Side-chain changes in a minibinder against a CopY/TcrY family repressor

The target was a bacterial copper transport repressor of the CopY/TcrY family, with the sequence: MVERKIQVSNSELDVLKFIWRYEPVTCGLITHGMQERNSWHPSTTKTLIRRLLDKNVITFNTSKNQRYYTSLIKKQEFLETEIQRLLSGMDEGWISEVSYYLNGLVKRSDTEEFNDFKI

Its site was mostly helical, combining hydrophobic side chains with charged and polar ones. The starting design, a 66-residue minibinder of two helices, had the sequence: SKRFKKKLKPLLVELLLTKFKLEDAYEDGASEEKIKEIMREFNEILREIKELFEEYIKEEKEKKNQ

The two are predicted to dock like this:
């Protein structure tokens, strides 16, 4: 992959997922949500929000003296970019291994067992 | 390979979007019926991806045997 990409850490992605689900959303709701989901202290979440702002991944608008955060990157666009990066590194040996792995996943899902498809 | 990747990309995106949908449903305490519905969507996409890989591998074998 030769495209320049804004890197989003796993912790930043968790915050971004929360914003995608609830946007437009206040900092208070984000910190509360991350405390409930990840047991993060509010200061940790606020740091991650600032990093996402600095990266131009999210923005805010002020309404009724509160900041409401929204994502500048659509969920689908983010995933398309990440998948494109993955596919750019794919070769023929990898394809055979993934096909074998997929056969196992489909067989287990037919018995109502489920395994996550890894990115 | 270029055609394969072009077909694969949207399926992988759809798969991940459905995974996020499933995660959200668990967080929201959604009903068992809703969870099973989303799992069914996920498995259907996974089957499409599996079939696409199998088709590609078969095509590559045929090219090498020519």
């Amino acid at each position: 992959m030769v495209e320049r990409k804004i890197q989003v850490s796993n912790s930043e992605l968790d915050v971004l997922k929360f914003i995608w689900r609830y946007e437009p959303v206040t900092c208070g709701l984000i910190t509360h949500g991350m405390q409930e989901r990840n047991s993060w202290h509010p200061s940790t979440t606020k740091t991650l929000i600032r990093r996402l702002l600095d990266k131009n991944v999210i923005t805010f608008n002020t309404s009724k003296n509160q900041r409401y955060y929204t994502s500048l990157i659509k969920k689908q666009e983010f995933l398309e970019t990440e998948i494109q990066r993955l596919l750019s590194g794919m070769d023929e040996g990898w394809i055979s291994e993934v096909s074998y792995y997929l056969n196992g996943l489909v067989k287990r899902s037919d018995t109502e067992e489920f395994n996550d498809f890894k990115i | 390979s270029k055609r394969f990747k072009k077909k694969l990309k949207p399926l992988l995106v759809e798969l991940l979007l459905t995974k996020f949908k499933l995660e959200d449903a668990y967080e929201d305490g959604a009903s068992e019926e809703k969870i099973k519905e989303i799992m069914r969507e996920f498995n259907e996409i996974l089957r499409e991806i599996k079939e696409l890989f199998e088709e590609y591998i078969k095509e590559e074998k045929e090219k090498k045997n020519q």

All structures were predicted, and every binding outcome was computed from them rather than measured. Each candidate was made from and compared with the baseline, the best design up to that point.

1. E23Y replaced a glutamate in the binder's first helix that formed a salt bridge with target Lys17. Introducing it was predicted to lower binding. The candidate could not be placed reliably on the target, so its contacts were uncertain, but a neutral tyrosine could not have preserved the charge pair.

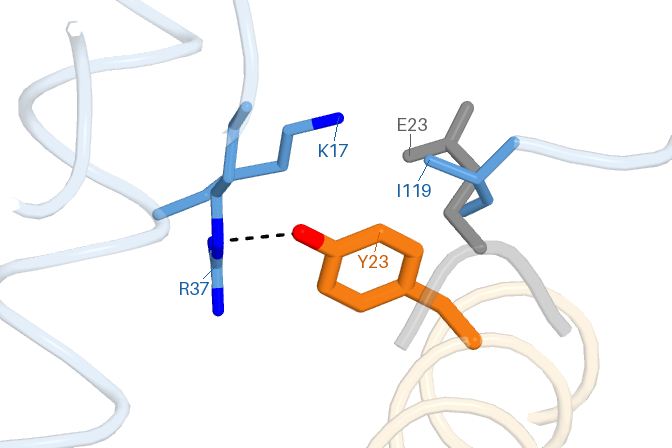
E23Y near target Lys17, Arg37 and Ile119, with the old side chain gray, the new one orange and target residues blue. Throughout, dashed lines are the polar contacts of just the one model drawn; the text counts only contacts that most of the models share.

2. F20W+M39E changed both helices: Phe20 had lain against target Lys17, Lys75 and Leu79, and Met39 against Phe114. With both changes, the modelled complex was more stable, and this candidate became the baseline. The binder repositioned, its tryptophan adding the target's Leu13 and Trp20 to the earlier partners, while Glu39 made no lasting contact. The larger ring may have helped, but neither change was tested alone.

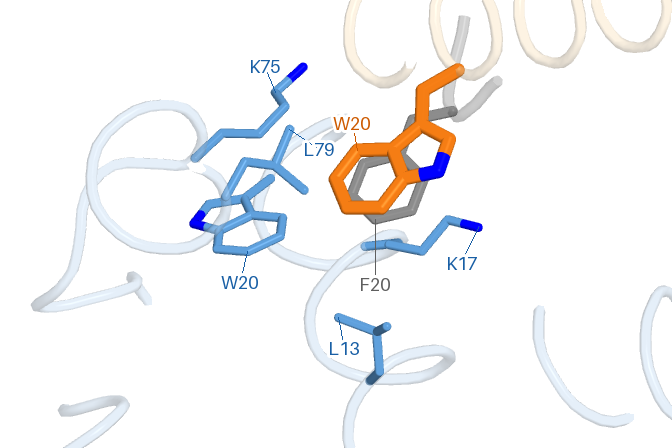
F20W with target Leu13, Lys17, Trp20, Lys75 and Leu79.

3. K9F removed a first-helix lysine that touched target Glu80 and Ile83 and hydrogen-bonded to Gln84. The computed outcome was a destabilized complex. Phenylalanine kept these neighbours and reached Leu87 but lost the hydrogen bond, suggesting that the partly polar patch preferred a donor with a positive charge near Glu80.

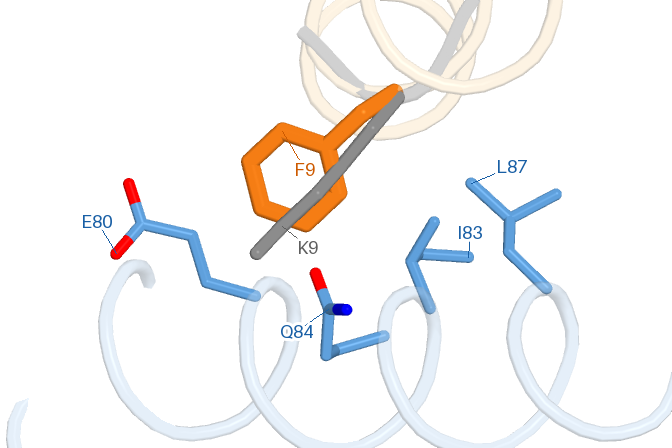
K9F with target Glu80, Ile83, Gln84 and Leu87.

4. F42E altered a second-helix residue that rested on target Val106. Introducing it lowered predicted binding. The glutamate found no consistent partner and the binder moved, probably because a carboxylate was a poor substitute for a ring on this nonpolar surface.

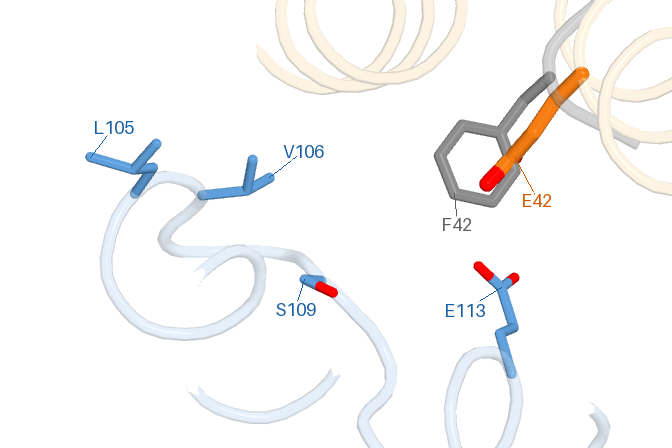
F42E with target Leu105, Val106, Ser109 and Glu113.

5. K5V replaced a lysine near the binder's N-terminus that hydrogen-bonded to the backbone of target Leu87 and Met90. With valine there, the complex was expected to be less stable. Only a nonpolar contact with Leu87 remained, so the likely cost was the long, amine-tipped side chain that could reach backbone carbonyls.

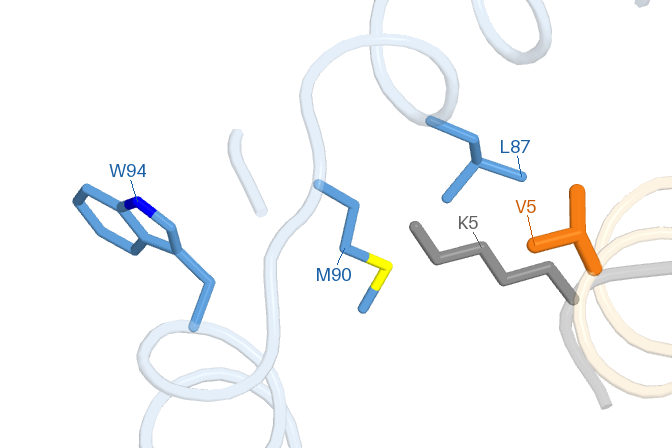
K5V with target Leu87, Met90 and Trp94.

6. L17E changed a first-helix leucine lying against target Lys75 and Leu79. The predicted outcome was a large destabilization. Glutamate touched only Leu79 and formed no salt bridge with Lys75, and the pairing of binder Glu23 with target Lys17 also disappeared. The leucine had presumably been valuable as hydrophobic cover for Leu79 and the aliphatic stem of Lys75.

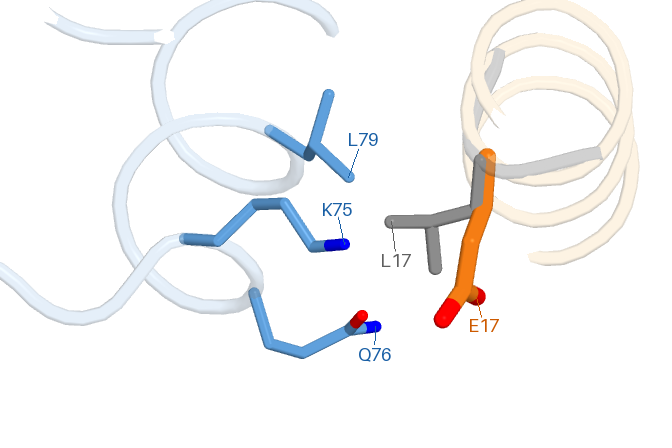
L17E with target Lys75, Gln76 and Leu79.

7. L8D replaced a first-helix leucine that only grazed target Leu87 and Val98. Introducing it sharply lowered predicted binding, and no dependable binding arrangement emerged. So light a contact hardly explained the loss; aspartate may have put a charge in a nonpolar pocket or weakened the binder's helix.

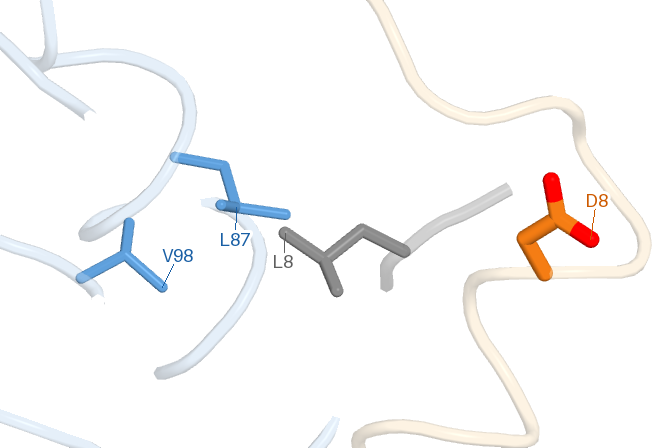
L8D laid onto the earlier design's pose, with target Leu87 and Val98.

8. F53M changed a second-helix residue set against target Trp94, Ile95 and Val98. With methionine, the modelled complex was more stable, and the change entered the baseline. The new side chain left Trp94, kept Ile95 and Val98, and added Ser99, Leu102, Phe114 and Phe117. A flexible nonpolar chain probably fitted this pocket better than a rigid ring.

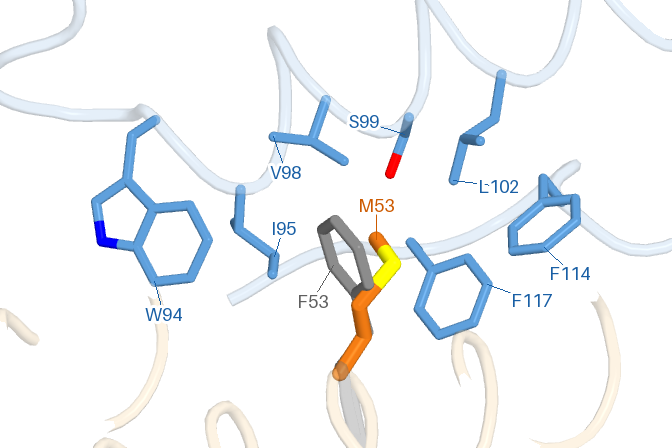
F53M with target Trp94, Ile95, Val98, Ser99, Leu102, Phe114 and Phe117.

9. L8V+V13F altered two first-helix residues: Leu8 touched target Val98, and Val13 touched Leu79, Glu80 and Ile83. The computed outcome was a less stable complex. Val8 met target Trp94 instead, Phe13 added Gln76, and binder Lys9 lost its hydrogen bond to Gln84. The ring may have crowded Lys9, although the two changes could not be separated.

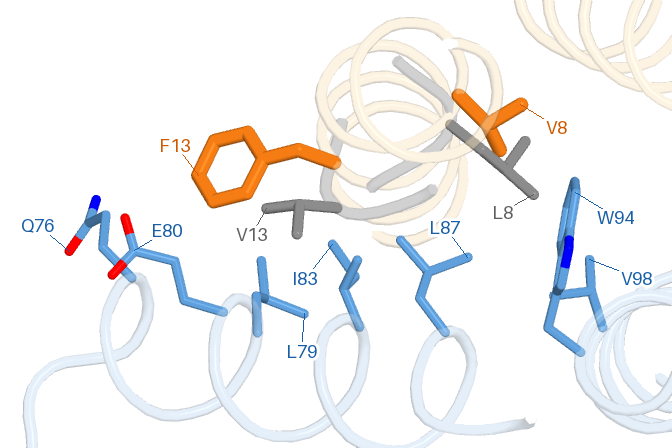
L8V+V13F with target Gln76, Leu79, Glu80, Ile83, Leu87, Trp94 and Val98.

10. L8M on its own replaced the leucine touching target Val98. Introducing it left predicted binding about the same, and the baseline was retained. Methionine contacted target Trp94 while binder Leu12 took over Val98. Set beside L8D, this suggested that hydrophobic character mattered more here than exact shape.

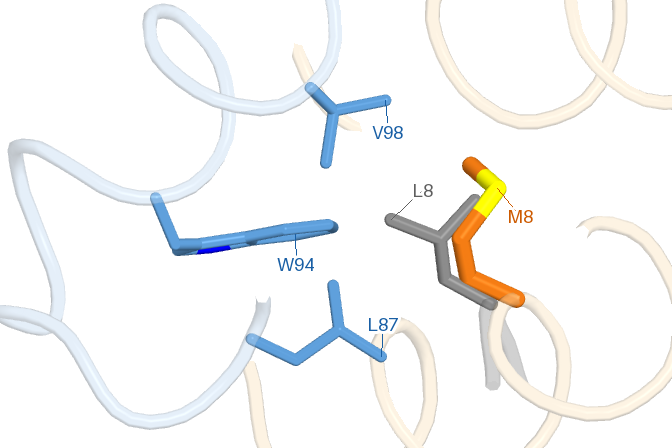
L8M with target Leu87, Trp94 and Val98.

11. M53K replaced the methionine in the pocket lined by target Ile95, Val98, Ser99, Leu102, Phe114 and Phe117. With lysine, the complex was predicted to be less stable. It kept Ile95 and hydrogen-bonded to Ser99 and the Ile119 backbone, but left the other four residues. The new bonds apparently did not repay the lost hydrophobic contact, so flexibility alone seemed insufficient.

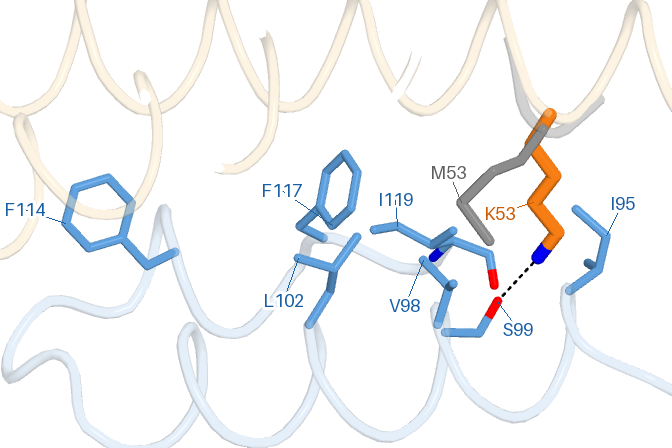
M53K with target Ile95, Val98, Ser99, Leu102, Phe114, Phe117 and Ile119.

12. W20Y changed the binder tryptophan that touched the target's Leu13, Lys17, Trp20, Lys75, Phe78 and Leu79. The modelled outcome was an essentially unchanged stability, and tryptophan stayed. Tyrosine contacted only Lys17, Lys75 and Leu79, implying that an aromatic ring over those residues sufficed.

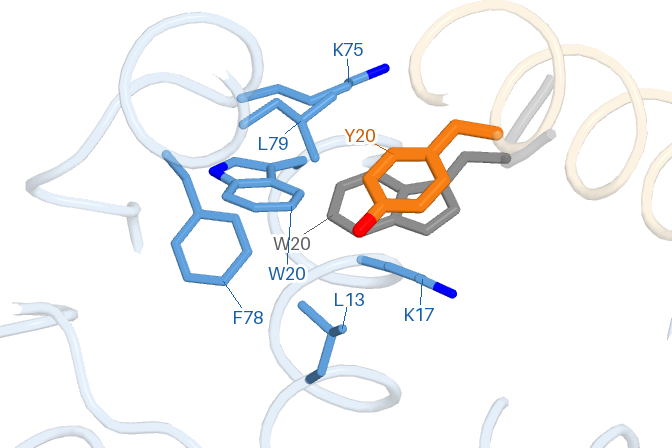
W20Y with target Leu13, Lys17, Trp20, Lys75, Phe78 and Leu79.

13. L15A shortened a first-helix leucine in marginal contact with target Leu102 and Leu105. Introducing it was predicted to lower binding. Alanine had no persistent partner, and binder Phe42, Lys50 and Met53 each lost a contact. The leucine may therefore have helped to position the second helix.

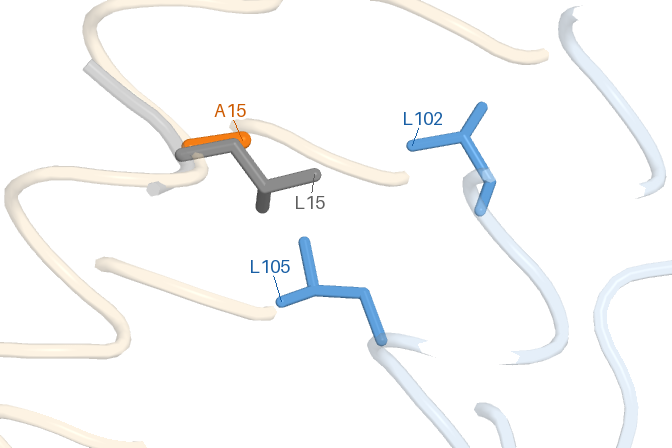
L15A with target Leu102 and Leu105.

14. L17F replaced the leucine adjoining target Lys75, Gln76 and Leu79. With phenylalanine, the computed complex was less stable. The ring kept Lys75 and Leu79 but not Gln76, and contacts near the binder's N-terminus rearranged. Together with L17E, this suggested that the position needed leucine's shape as well as its hydrophobicity.

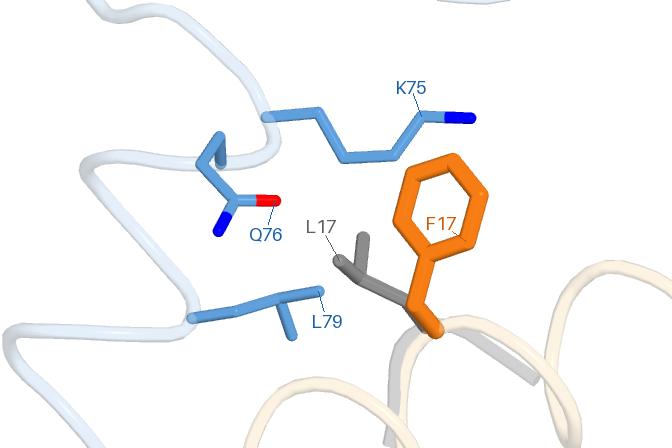
L17F with target Lys75, Gln76 and Leu79.

15. E23V+Y56D changed the glutamate paired with target Lys17 and a second-helix tyrosine that touched Trp94, Ile95 and Ile119, hydrogen-bonding to Trp94. The predicted outcome was a greatly destabilized complex. Val23 lost the salt bridge, and Asp56 kept its interactions with Trp94 but neither isoleucine. Either loss, or both, could have been responsible.

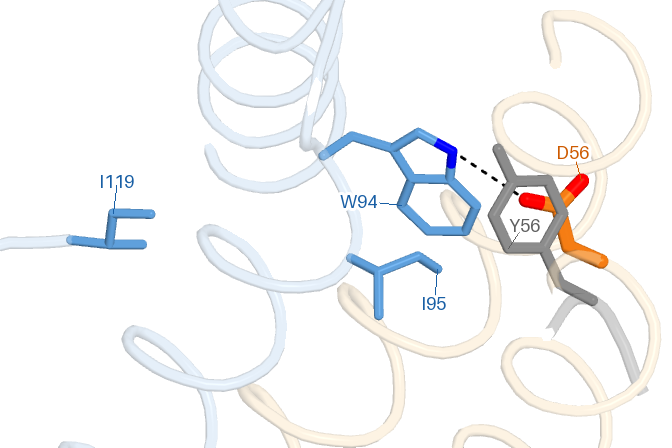
Y56D with target Trp94, Ile95 and Ile119.

16. L16T replaced a first-helix leucine lying against target Leu79, Ile83 and Leu105. Introducing it raised predicted binding, and the change was carried into the baseline. Threonine kept only Leu79 of these but hydrogen-bonded to target Tyr101. A smaller side chain offering a partner to the tyrosine hydroxyl probably outweighed the nonpolar contact surrendered.

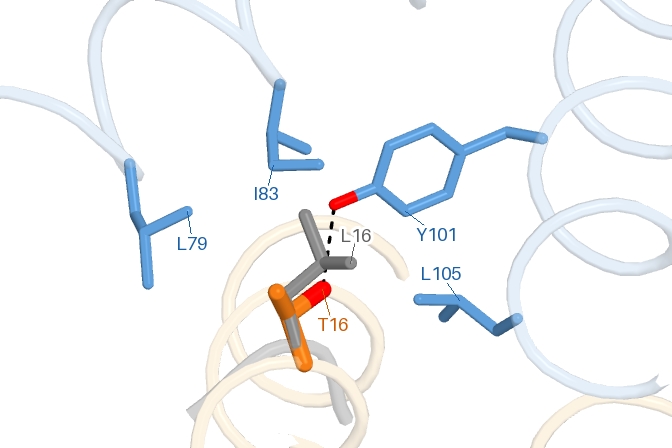
L16T with target Leu79, Ile83, Tyr101 and Leu105.

17. L15I changed the leucine that now touched target Leu105. With isoleucine, the complex was expected to be about as stable as before, and leucine was kept. The new side chain met target Leu102 instead. Given the result with alanine, nonpolar bulk appeared to matter more than its branching.

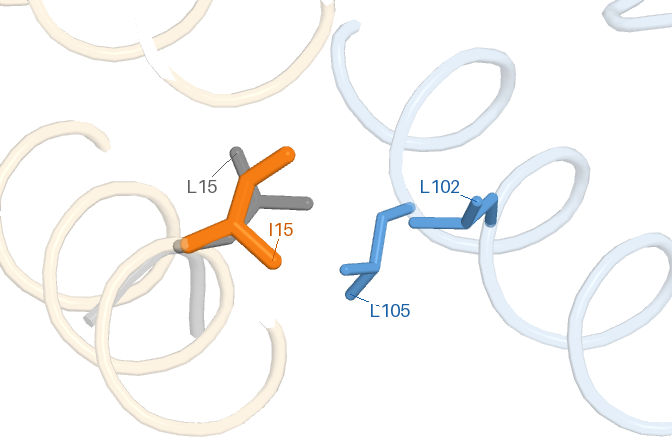
L15I with target Leu102 and Leu105.

The best design overall carried L16T+F20W+M39E+F53M. It was predicted to bind far better than the start, through a confidently modelled interface, and had the sequence: SKRFKKKLKPLLVELTLTKWKLEDAYEDGASEEKIKEIEREFNEILREIKELMEEYIKEEKEKKNQ

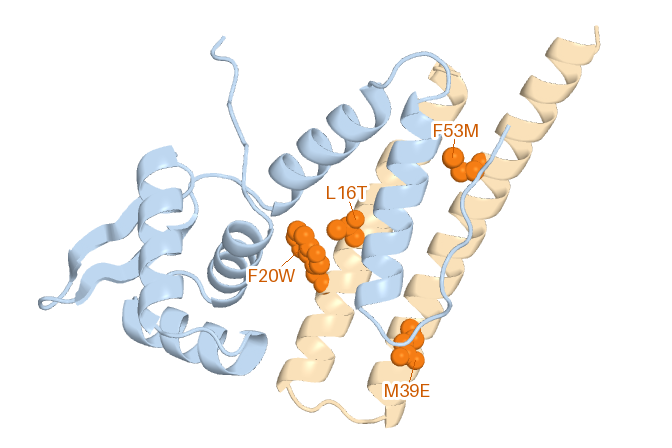
The whole final complex, with the target pale blue, the binder pale orange and side chains that differ from the start as orange spheres.

Along the binder's first helix, the predictions favored leucine at 17 and tryptophan or tyrosine at 20, both over target Lys75 and Leu79, and sizeable nonpolar residues at 8 and 15. They also favored polar groups with specific target partners: Lys5 with the backbone around Leu87, Lys9 with Gln84, Thr16 with Tyr101 and Glu23 with Lys17. On the second helix, they favored Phe42 against target Val106 and a flexible, uncharged Met53 among Ile95, Val98 and Phe117; the evidence for Tyr56, and for Val13 on the first helix, came only from paired changes. The predictions argued against acidic residues at 8, 17 and 42, lysine at 53, alanine at 15, phenylalanine at 17, and trading the polar contacts at 5, 9 and 23 for hydrophobic or aromatic side chains.